The target was a DUF3168 domain-containing protein from Gordonia, possibly a single domain of it.

Target sequence: MTDTVVFPKVEAELVRVLGERLPGLPVAAQVRPQVIPESGCVLVLAVGGTGRTLALSQRLVQVFVWAGTASAAAALIEQVVAAVVDAGRDPAEKRVRGVGVAGEPSFNPDPDSSMPRYSATLILVVRGKPTG

Starting minibinder sequence: HPSSAGQLDEAAQEIVFDFLEDAAENPELLDDWDAEELEELLEIARHYYERHPEKAEQFEAVQRVVREAIRERQ

Predicted structure:
Amino acid sequence: MTDTVVFPKVEAELVRVLGERLPGLPVAAQVRPQVIPESGCVLVLAVGGTGRTLALSQRLVQVFVWAGTASAAAALIEQVVAAVVDAGRDPAEKRVRGVGVAGEPSFNPDPDSSMPRYSATLILVVRGKPTG
Amino acid sequence: HPSSAGQLDEAAQEIVFDFLEDAAENPELLDDWDAEELEELLEIARHYYERHPEKAEQFEAVQRVVREAIRERQ
């Protein structure tokens, strides 16, 4: 009888998922990448959660996508979002149990770079494990 | 200790409901869940259904697969 549950680090799970589904795409977690390639890259940033039950936690994650043109960044963030949403529906995926879009992709200029950037906000339902 | 579907917002409840709909077609998706966790999933699905009565047929299937999974663990 325990109420204590350990939940996975959601950024690490998304880095894993994106690495599997979009190989070759650089993905960073938490810290903005120092080098932004024109071919594109992604930053995932957990921005908190809004609820928790015995086995499940609801998490909000921001996704930032850069590419060499605004059109390329827009296309790439749609691919990134689709890959994460698909992982949430994949029977083989054990830790990310569902994904929704809380904020649709939108242009989000990076004040520290001229490289175009889009961002989106995702809701993830992640499964925890009891500690006992 | 009570689990409450109200601790998840409606978007997260829908996510759980959709997962259980998939499990109704593929019950092995529930193999890694214990009975207490399955009771929680069903309660979340019930809360979602109460706000979405048009989903009655889907909820019936969800109830059937989850209750069978719980029974198998007894």

All structures and binding effects described here came from computation, and none was measured.

Given Q7V/D22A, the binder was predicted to bind the target about as well as before. Binder Gln7, in a loop, had only grazed target Thr50 through Thr53, and valine grazed Thr50 and Gly51. In helix 1, alanine gave up the faint contact of binder Asp22 with target Arg89. Both contacts were marginal, which may explain the indifference. The starting design remained the reference, the best design so far and the basis for further mutations.

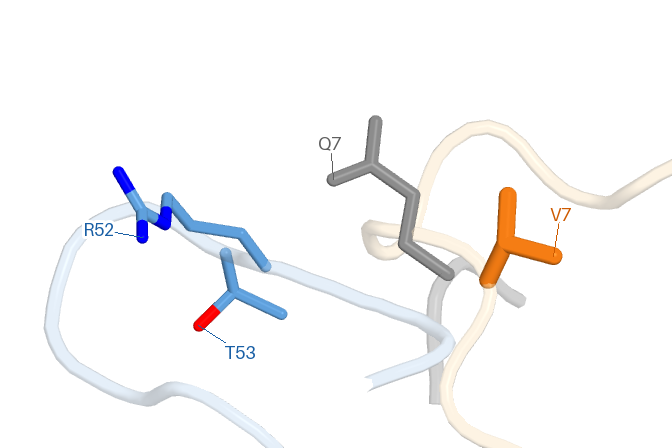
Q7V near target Arg52 and Thr53, with the old side chain in gray, the new one in orange and target residues in blue. Throughout, dashed lines are the polar contacts of just the one model drawn; the description keeps to bonds found in a majority of the models.

Carrying I15H/D32P/E37Q/I44Q, the binder was probably weaker than the reference. No reliable bound structure emerged, so only the old contacts could be read. Binder Ile15 had packed against target Gly98, Val99, Gly100, Ile123 and Val125, a nonpolar strand surface likely ill suited to histidine. Binder Asp32 and Glu37 had formed salt bridges with target Lys94 and Arg127, respectively, and both lost their charge. Binder Ile44 had been peripheral. The design was dropped.

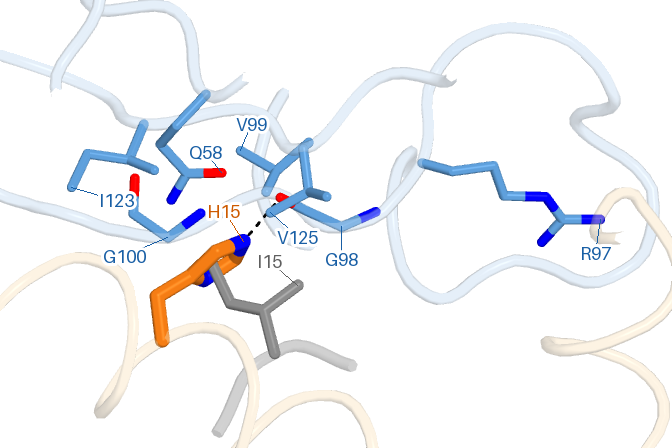
I15H beside target Gly98, Val99, Gly100, Ile123 and Val125.

The computed effect of A11I/E37R was to weaken binding, and the complex could not be modelled with confidence. Binder Ala11 had only brushed target Ile123, whereas binder Glu37, in helix 3, had packed on target Ala55 and paired with Arg127. Charge reversal beside that arginine was a plausible cause, although the added bulk at position 11 could not be excluded. Neither mutation was kept.

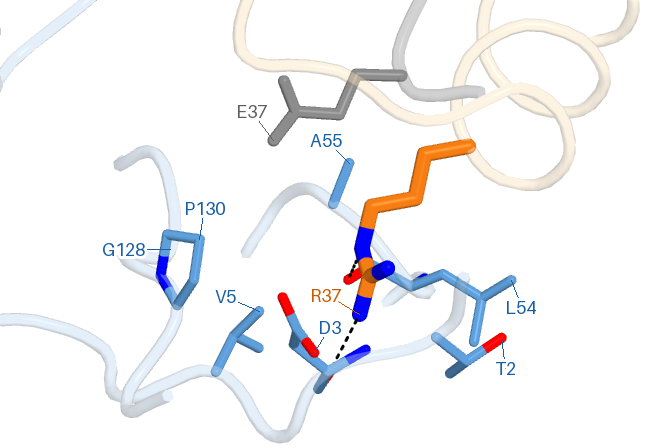
E37R with target Leu54, Ala55, Gly128 and Pro130.

S4P/Q7M/W33F/E36Q was expected to leave affinity essentially intact. Binder Trp33 had lain against target Leu56, Arg97 and Arg127, and the smaller phenylalanine lay against Ala55 and Arg127. Binder Met7 packed on target Arg52 and made a backbone hydrogen bond with it, while binder Pro4 and Gln36 kept their predecessors' contacts. Elsewhere, the backbone of binder Leu29 bonded to target Arg97 and binder Leu41 met target Leu56, but binder Asp32 lost its salt bridge to target Lys94. Gains and losses may have cancelled, and the reference stood.

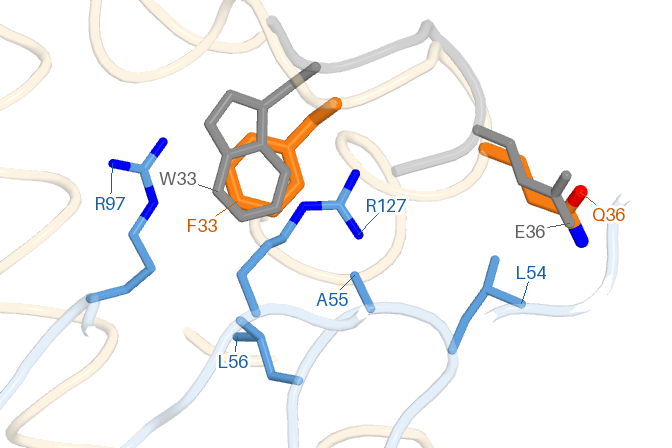
W33F and E36Q with target Leu54, Ala55, Leu56, Arg97 and Arg127.

With L8Y/D32N/I44L engineered in, the binder was predicted to be a looser partner. Its placement on the target was uncertain. Binder Leu8 had fitted against target Gly51 and Thr53, where tyrosine may have been too large. Asparagine preserved the shape of binder Asp32 but not the charge that paired with target Lys94, and I44L altered only a glancing contact. The design was set aside.

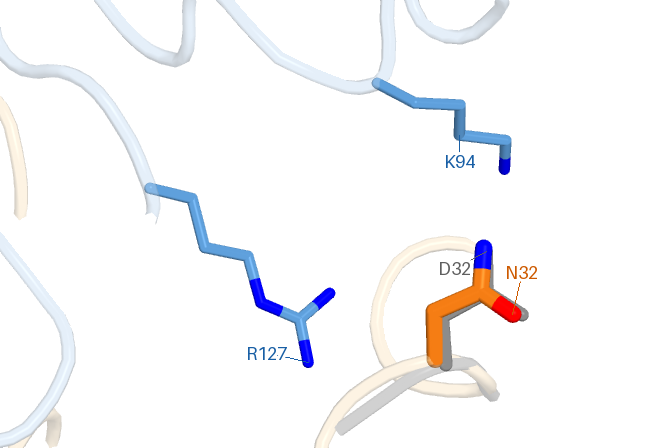
D32N, laid onto the earlier design's pose, with target Lys94 and Arg127.

Given D32F/L41F, the binder was predicted to bind less well. No dependable binding mode was found. The mutation at binder Asp32 put a nonpolar ring in place of a carboxylate beside target Lys94 and Arg127, presumably a poor match for these basic residues. Binder Leu41 had made only light contact with target Leu56, and the effect of enlarging it could not be separated. The reference was unchanged.

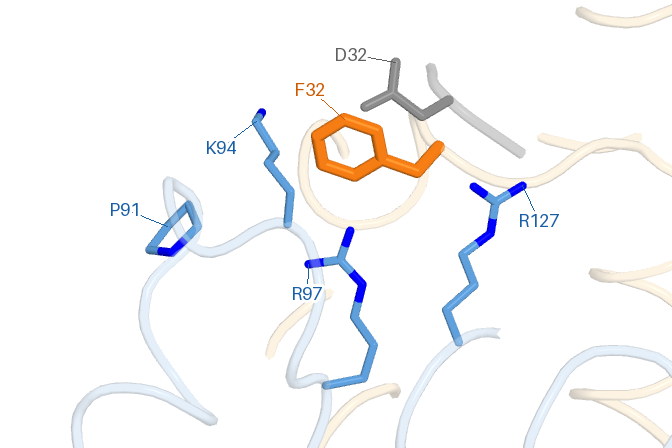
D32F with target Pro91, Lys94, Arg97 and Arg127.

Carrying S4R/D9S/W33F, the binder was probably far stronger than the reference. Binder Phe33 kept the tryptophan's packing on target Leu56, Arg97 and Arg127 and added Ala55. Binder Ser9 retained the hydrogen bonds of Asp9 to target Gln58 without the charge, and binder Arg4 skimmed target Arg52 as well as Thr53. Binder Asp32 exchanged target Lys94 for Arg97 as a salt-bridge partner. The backbone of binder Leu29 also bonded to Arg97, binder Glu37 gained target Leu54, and binder Leu8 left target Gly51.

Closer seating around target Arg97 may have helped, but W33F had brought no net gain with other companions, so it could not be credited alone. This design became the reference.

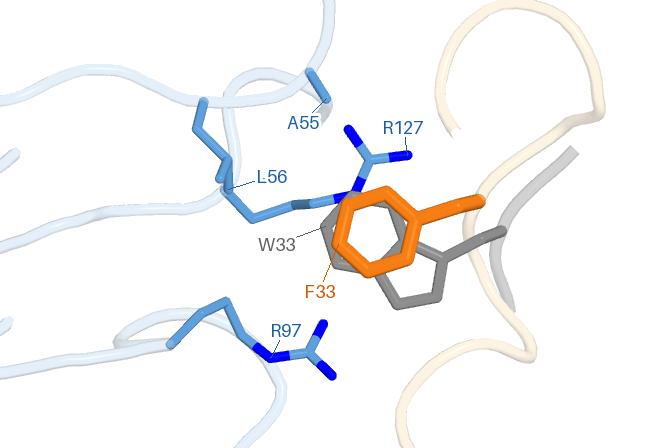
W33F with target Ala55, Leu56, Arg97 and Arg127.

The computed effect of R4K/D22G/F33M/E40G was to weaken binding greatly. The model did not settle on a credible complex. Binder Glu40 had packed on target Thr53 and Leu54 and hydrogen-bonded to Thr53 and the backbone of Leu54 and Ala55, a role that glycine could not fill. The design also removed the ring of binder Phe33 and the salt bridge that binder Asp22 now made with target Arg89, while R4K was conservative. Glycines may also have destabilized helices 1 and 3. These mutations were discarded.

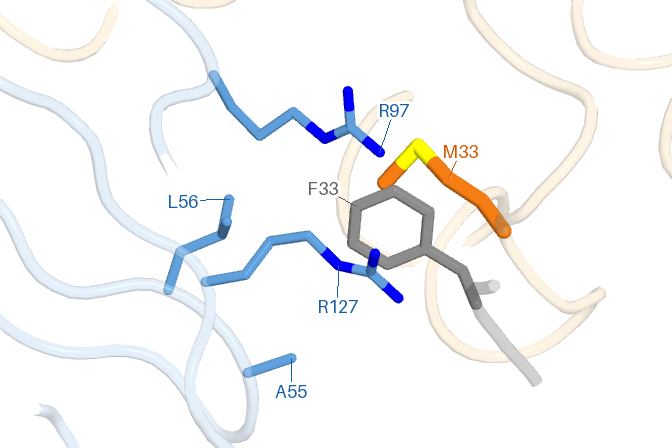
F33M with target Ala55, Leu56, Arg97 and Arg127.

A12L/E28Y/L29W was expected to lower affinity sharply, and it yielded no trustworthy bound structure. Binder Ala12, in helix 1, had sat against target Gln58. In helix 2, binder Leu29 had packed on target Pro91, and binder Glu28 had only brushed Pro91 and Lys94. Every replacement was bulkier, so crowding was a reasonable but unconfirmed explanation. None was retained.

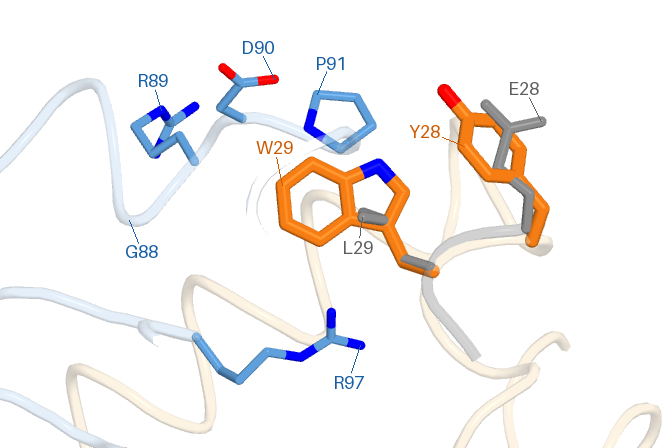
L29W and E28Y with target Arg89, Asp90, Pro91 and Arg97.

With Q7R/L8F/A12G engineered in, the binder was predicted to be a much looser partner. Its position on the target was unresolved. Binder Leu8 had packed on target Thr53 and Gln58, and binder Ala12 on Gln58. A rigid ring at the former and loss of the methyl group at the latter may have spoiled this fit. Binder Arg7 also introduced a like charge near target Arg52. The reference stood.

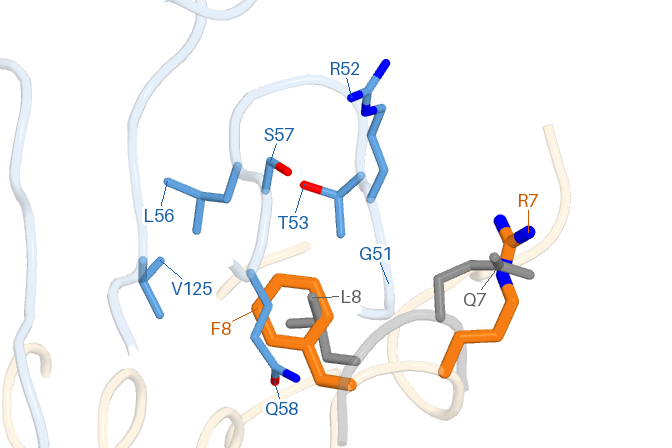
L8F and Q7R with target Gly51, Arg52, Thr53 and Gln58.

Given L8H/I15M/E40Q, the binder was predicted to bind far less well, with no convincing docked arrangement. Histidine put a polar ring in place of binder Leu8. Methionine kept position 15 nonpolar but lacked the branched shape that had rested on target Ile123 and Val125. Glutamine likely accepted hydrogen bonds from the target backbone less well than the carboxylate of binder Glu40. Any of these could have contributed, and the design was dropped.

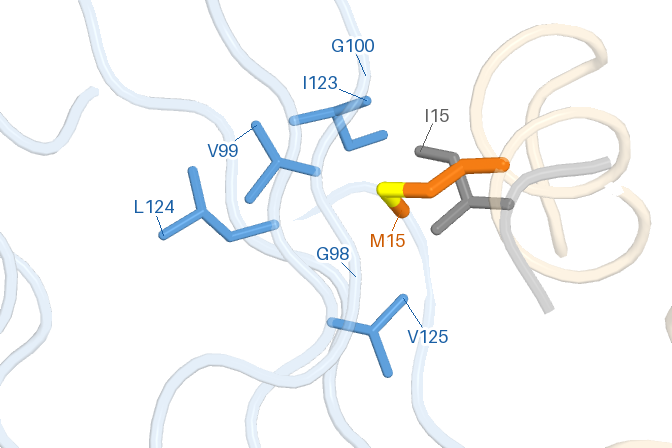
I15M with target Gly98, Val99, Gly100, Ile123 and Val125.

Carrying R4H/A12Y, the binder was probably much weaker than the reference. The bound structure was again unreliable. Binder Arg4 had only skimmed target Arg52 and Thr53, whereas binder Ala12 had packed directly on target Gln58. Together with the leucine and glycine designs, this suggested a space sized for a methyl group, although R4H may have shared responsibility. Neither mutation was carried forward.

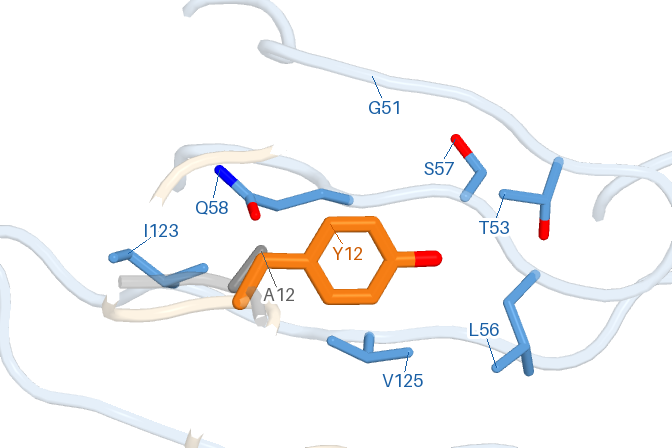
A12Y with target Leu56, Gln58, Ile123 and Val125.

The computed effect of L29Y/D32Q/E36N/E40T was to weaken binding substantially. No complex was confidently placed. Glutamine removed the charge through which binder Asp32 had engaged target Arg97 and Arg127, and threonine was probably too short to reproduce the hydrogen bonds of binder Glu40. The packing of binder Leu29 on target Pro91 and of binder Glu36 on target Leu54 may also have suffered. The reference was retained.

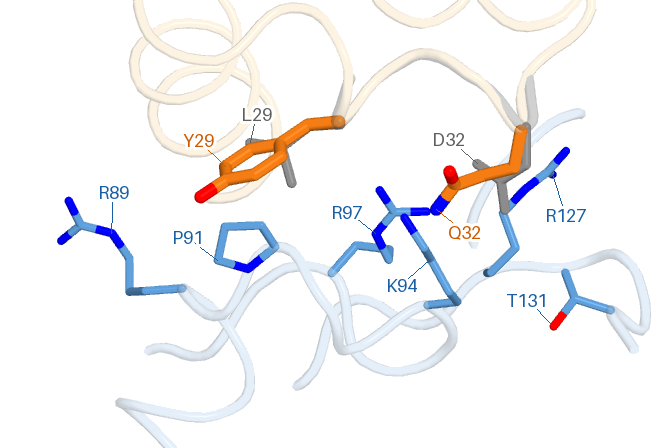
D32Q and L29Y, laid onto the earlier design's pose, with target Arg89, Pro91, Arg97 and Arg127.

R4S/F33P/E40L was expected to lower affinity markedly. Here the new contacts could be examined. Binder Leu40 packed on target Thr53 and Leu56 but made none of the glutamate's hydrogen bonds. Binder Pro33 kept only target Arg97, and binder Ser4 grazed only target Thr53. Binder Asp32 lost its salt bridge and backbone bond to target Arg127, and binder Leu29 lost its bond to target Arg97. New packing of binder helix 2 on target Arg89, Asp90 and Pro91 apparently did not compensate, and the design was discarded.

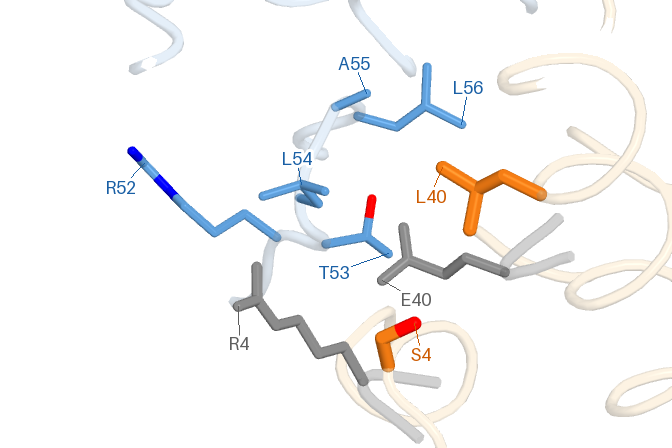
E40L and R4S with target Arg52, Thr53, Leu54, Ala55 and Leu56.

With Q7L/L8Y/V16A engineered in, the binder was predicted to be a far looser partner. Its binding mode remained undefined. A ring again replaced binder Leu8, and alanine likely reduced the nonpolar packing that binder Val16 had made on target Leu56 and Val125. Q7L seemed a less likely cause, since valine and methionine had been tolerated there. The reference did not change.

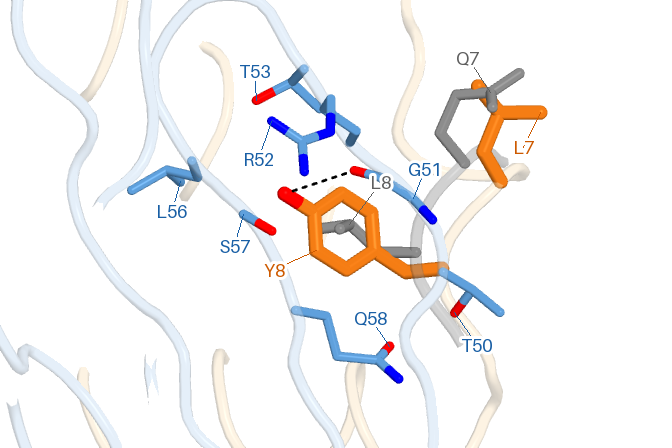
L8Y and Q7L with target Gly51, Arg52, Thr53 and Gln58.

Given Q7N/E14K/A24V/L29R, the binder was predicted to bind better. Binder Asn7 hydrogen-bonded to the backbone of target Arg52, which glutamine had only grazed. Binder Arg29 kept the packing on target Pro91 and traded the bond to Arg97 for one to the backbone of Arg89. Binder Lys14 and Val24, like their predecessors, made no lasting target contact. The new bonds may have outweighed the loss of the salt bridge from binder Asp22 to target Arg89 and the bond from binder Glu40 to target Ala55. This design became the reference.

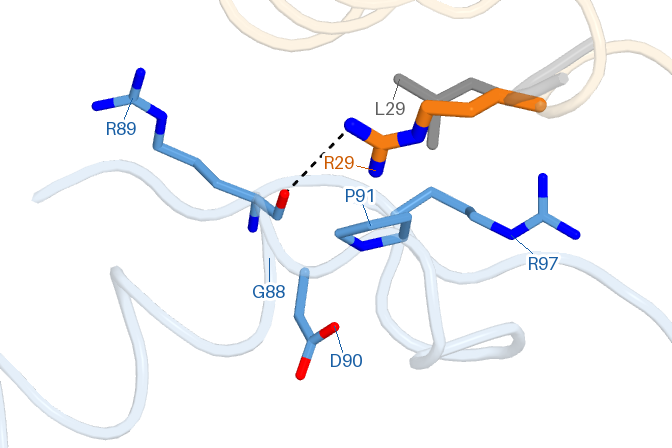
L29R with target Gly88, Arg89, Asp90, Pro91 and Arg97.

Carrying L8F/A12L/I15F/E37V, the binder was probably far weaker than the reference, and no reliable complex was obtained. Larger side chains replaced binder Leu8, Ala12 and Ile15, possibly holding helix 1 away from the target strands bearing Gln58, Ile123 and Val125. Valine also removed the charge that had paired binder Glu37 with target Arg127. The design was not kept.

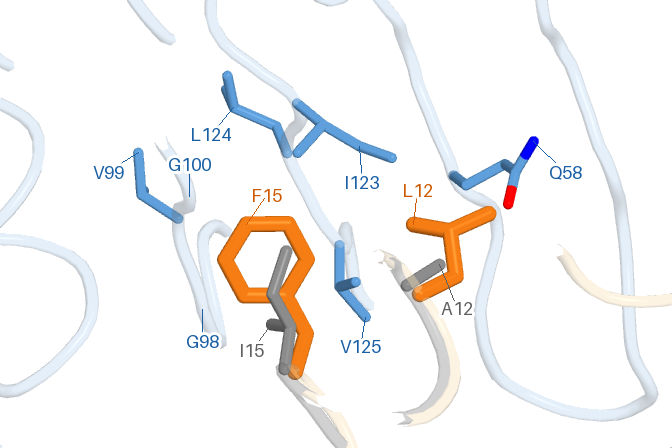
I15F and A12L, laid onto the earlier design's pose, with target Gln58, Val99, Ile123 and Val125.

The computed effect of E28A/E43D was to strengthen binding. Neither position, in binder helices 2 and 3, touched the target steadily before or after. Binder Asp22 regained its salt bridge with target Arg89, but the contacts did not explain how the mutations brought this about. Both were kept.

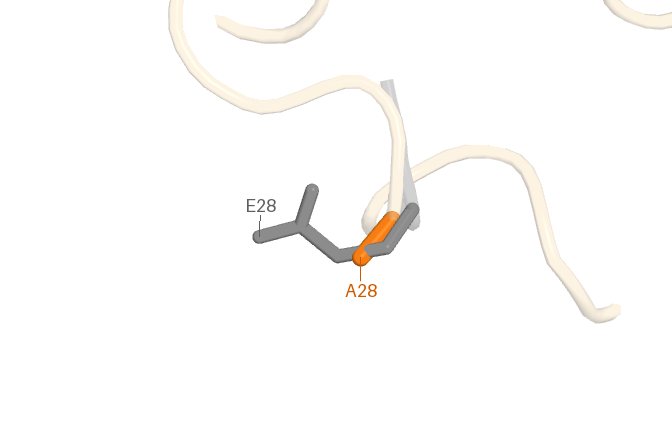
E28A, with no target residue close enough to be drawn.

This last design was the best overall. It carried S4R/Q7N/D9S/E14K/A24V/E28A/L29R/W33F/E43D, had a confidently modelled interface and was predicted to bind far better than the starting design.

Final sequence: HPSRAGNLSEAAQKIVFDFLEDAVENPARLDDFDAEELEELLDIARHYYERHPEKAEQFEAVQRVVREAIRERQ

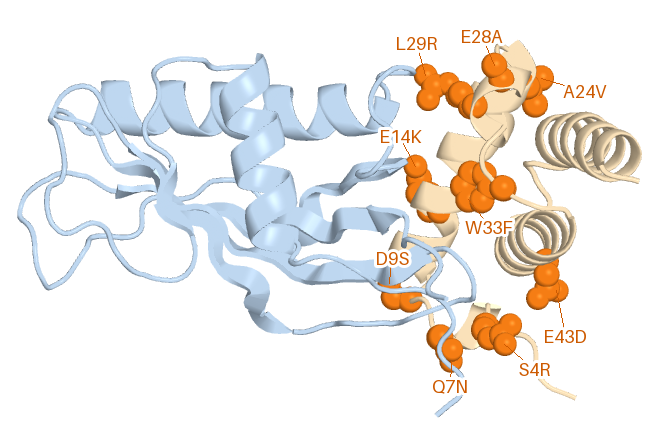
The final complex, with the target in pale blue, the binder in pale orange and side chains that differ from the start as orange spheres.

The predictions favored a close aliphatic fit to the target's strands: binder Leu8 and Ala12 against target Gln58, binder Ile15 on target Gly98 through Gly100, Ile123 and Val125, and binder Val16 on Val125. They favored acids at binder positions 32 and 37, facing target Arg97 and Arg127, and an aromatic side chain, phenylalanine in the best design, at position 33. Binder Glu40 supplied hydrogen bonds to target Thr53 and the Leu54 backbone. At the edges, the favored designs used polar side chains, with binder Asn7, Ser9 and Arg29 bonding to target Arg52, Gln58 and Arg89, respectively. Binder positions 4, 7, 22 and 36 tolerated some variation.

Because mutations were always combined, these preferences remained inferences. The predictions argued against rings at binder positions 8, 15 and 29, resizing Ala12, replacing Phe33 with a nonaromatic residue, and removing the negative charge at positions 32, 37 or 40.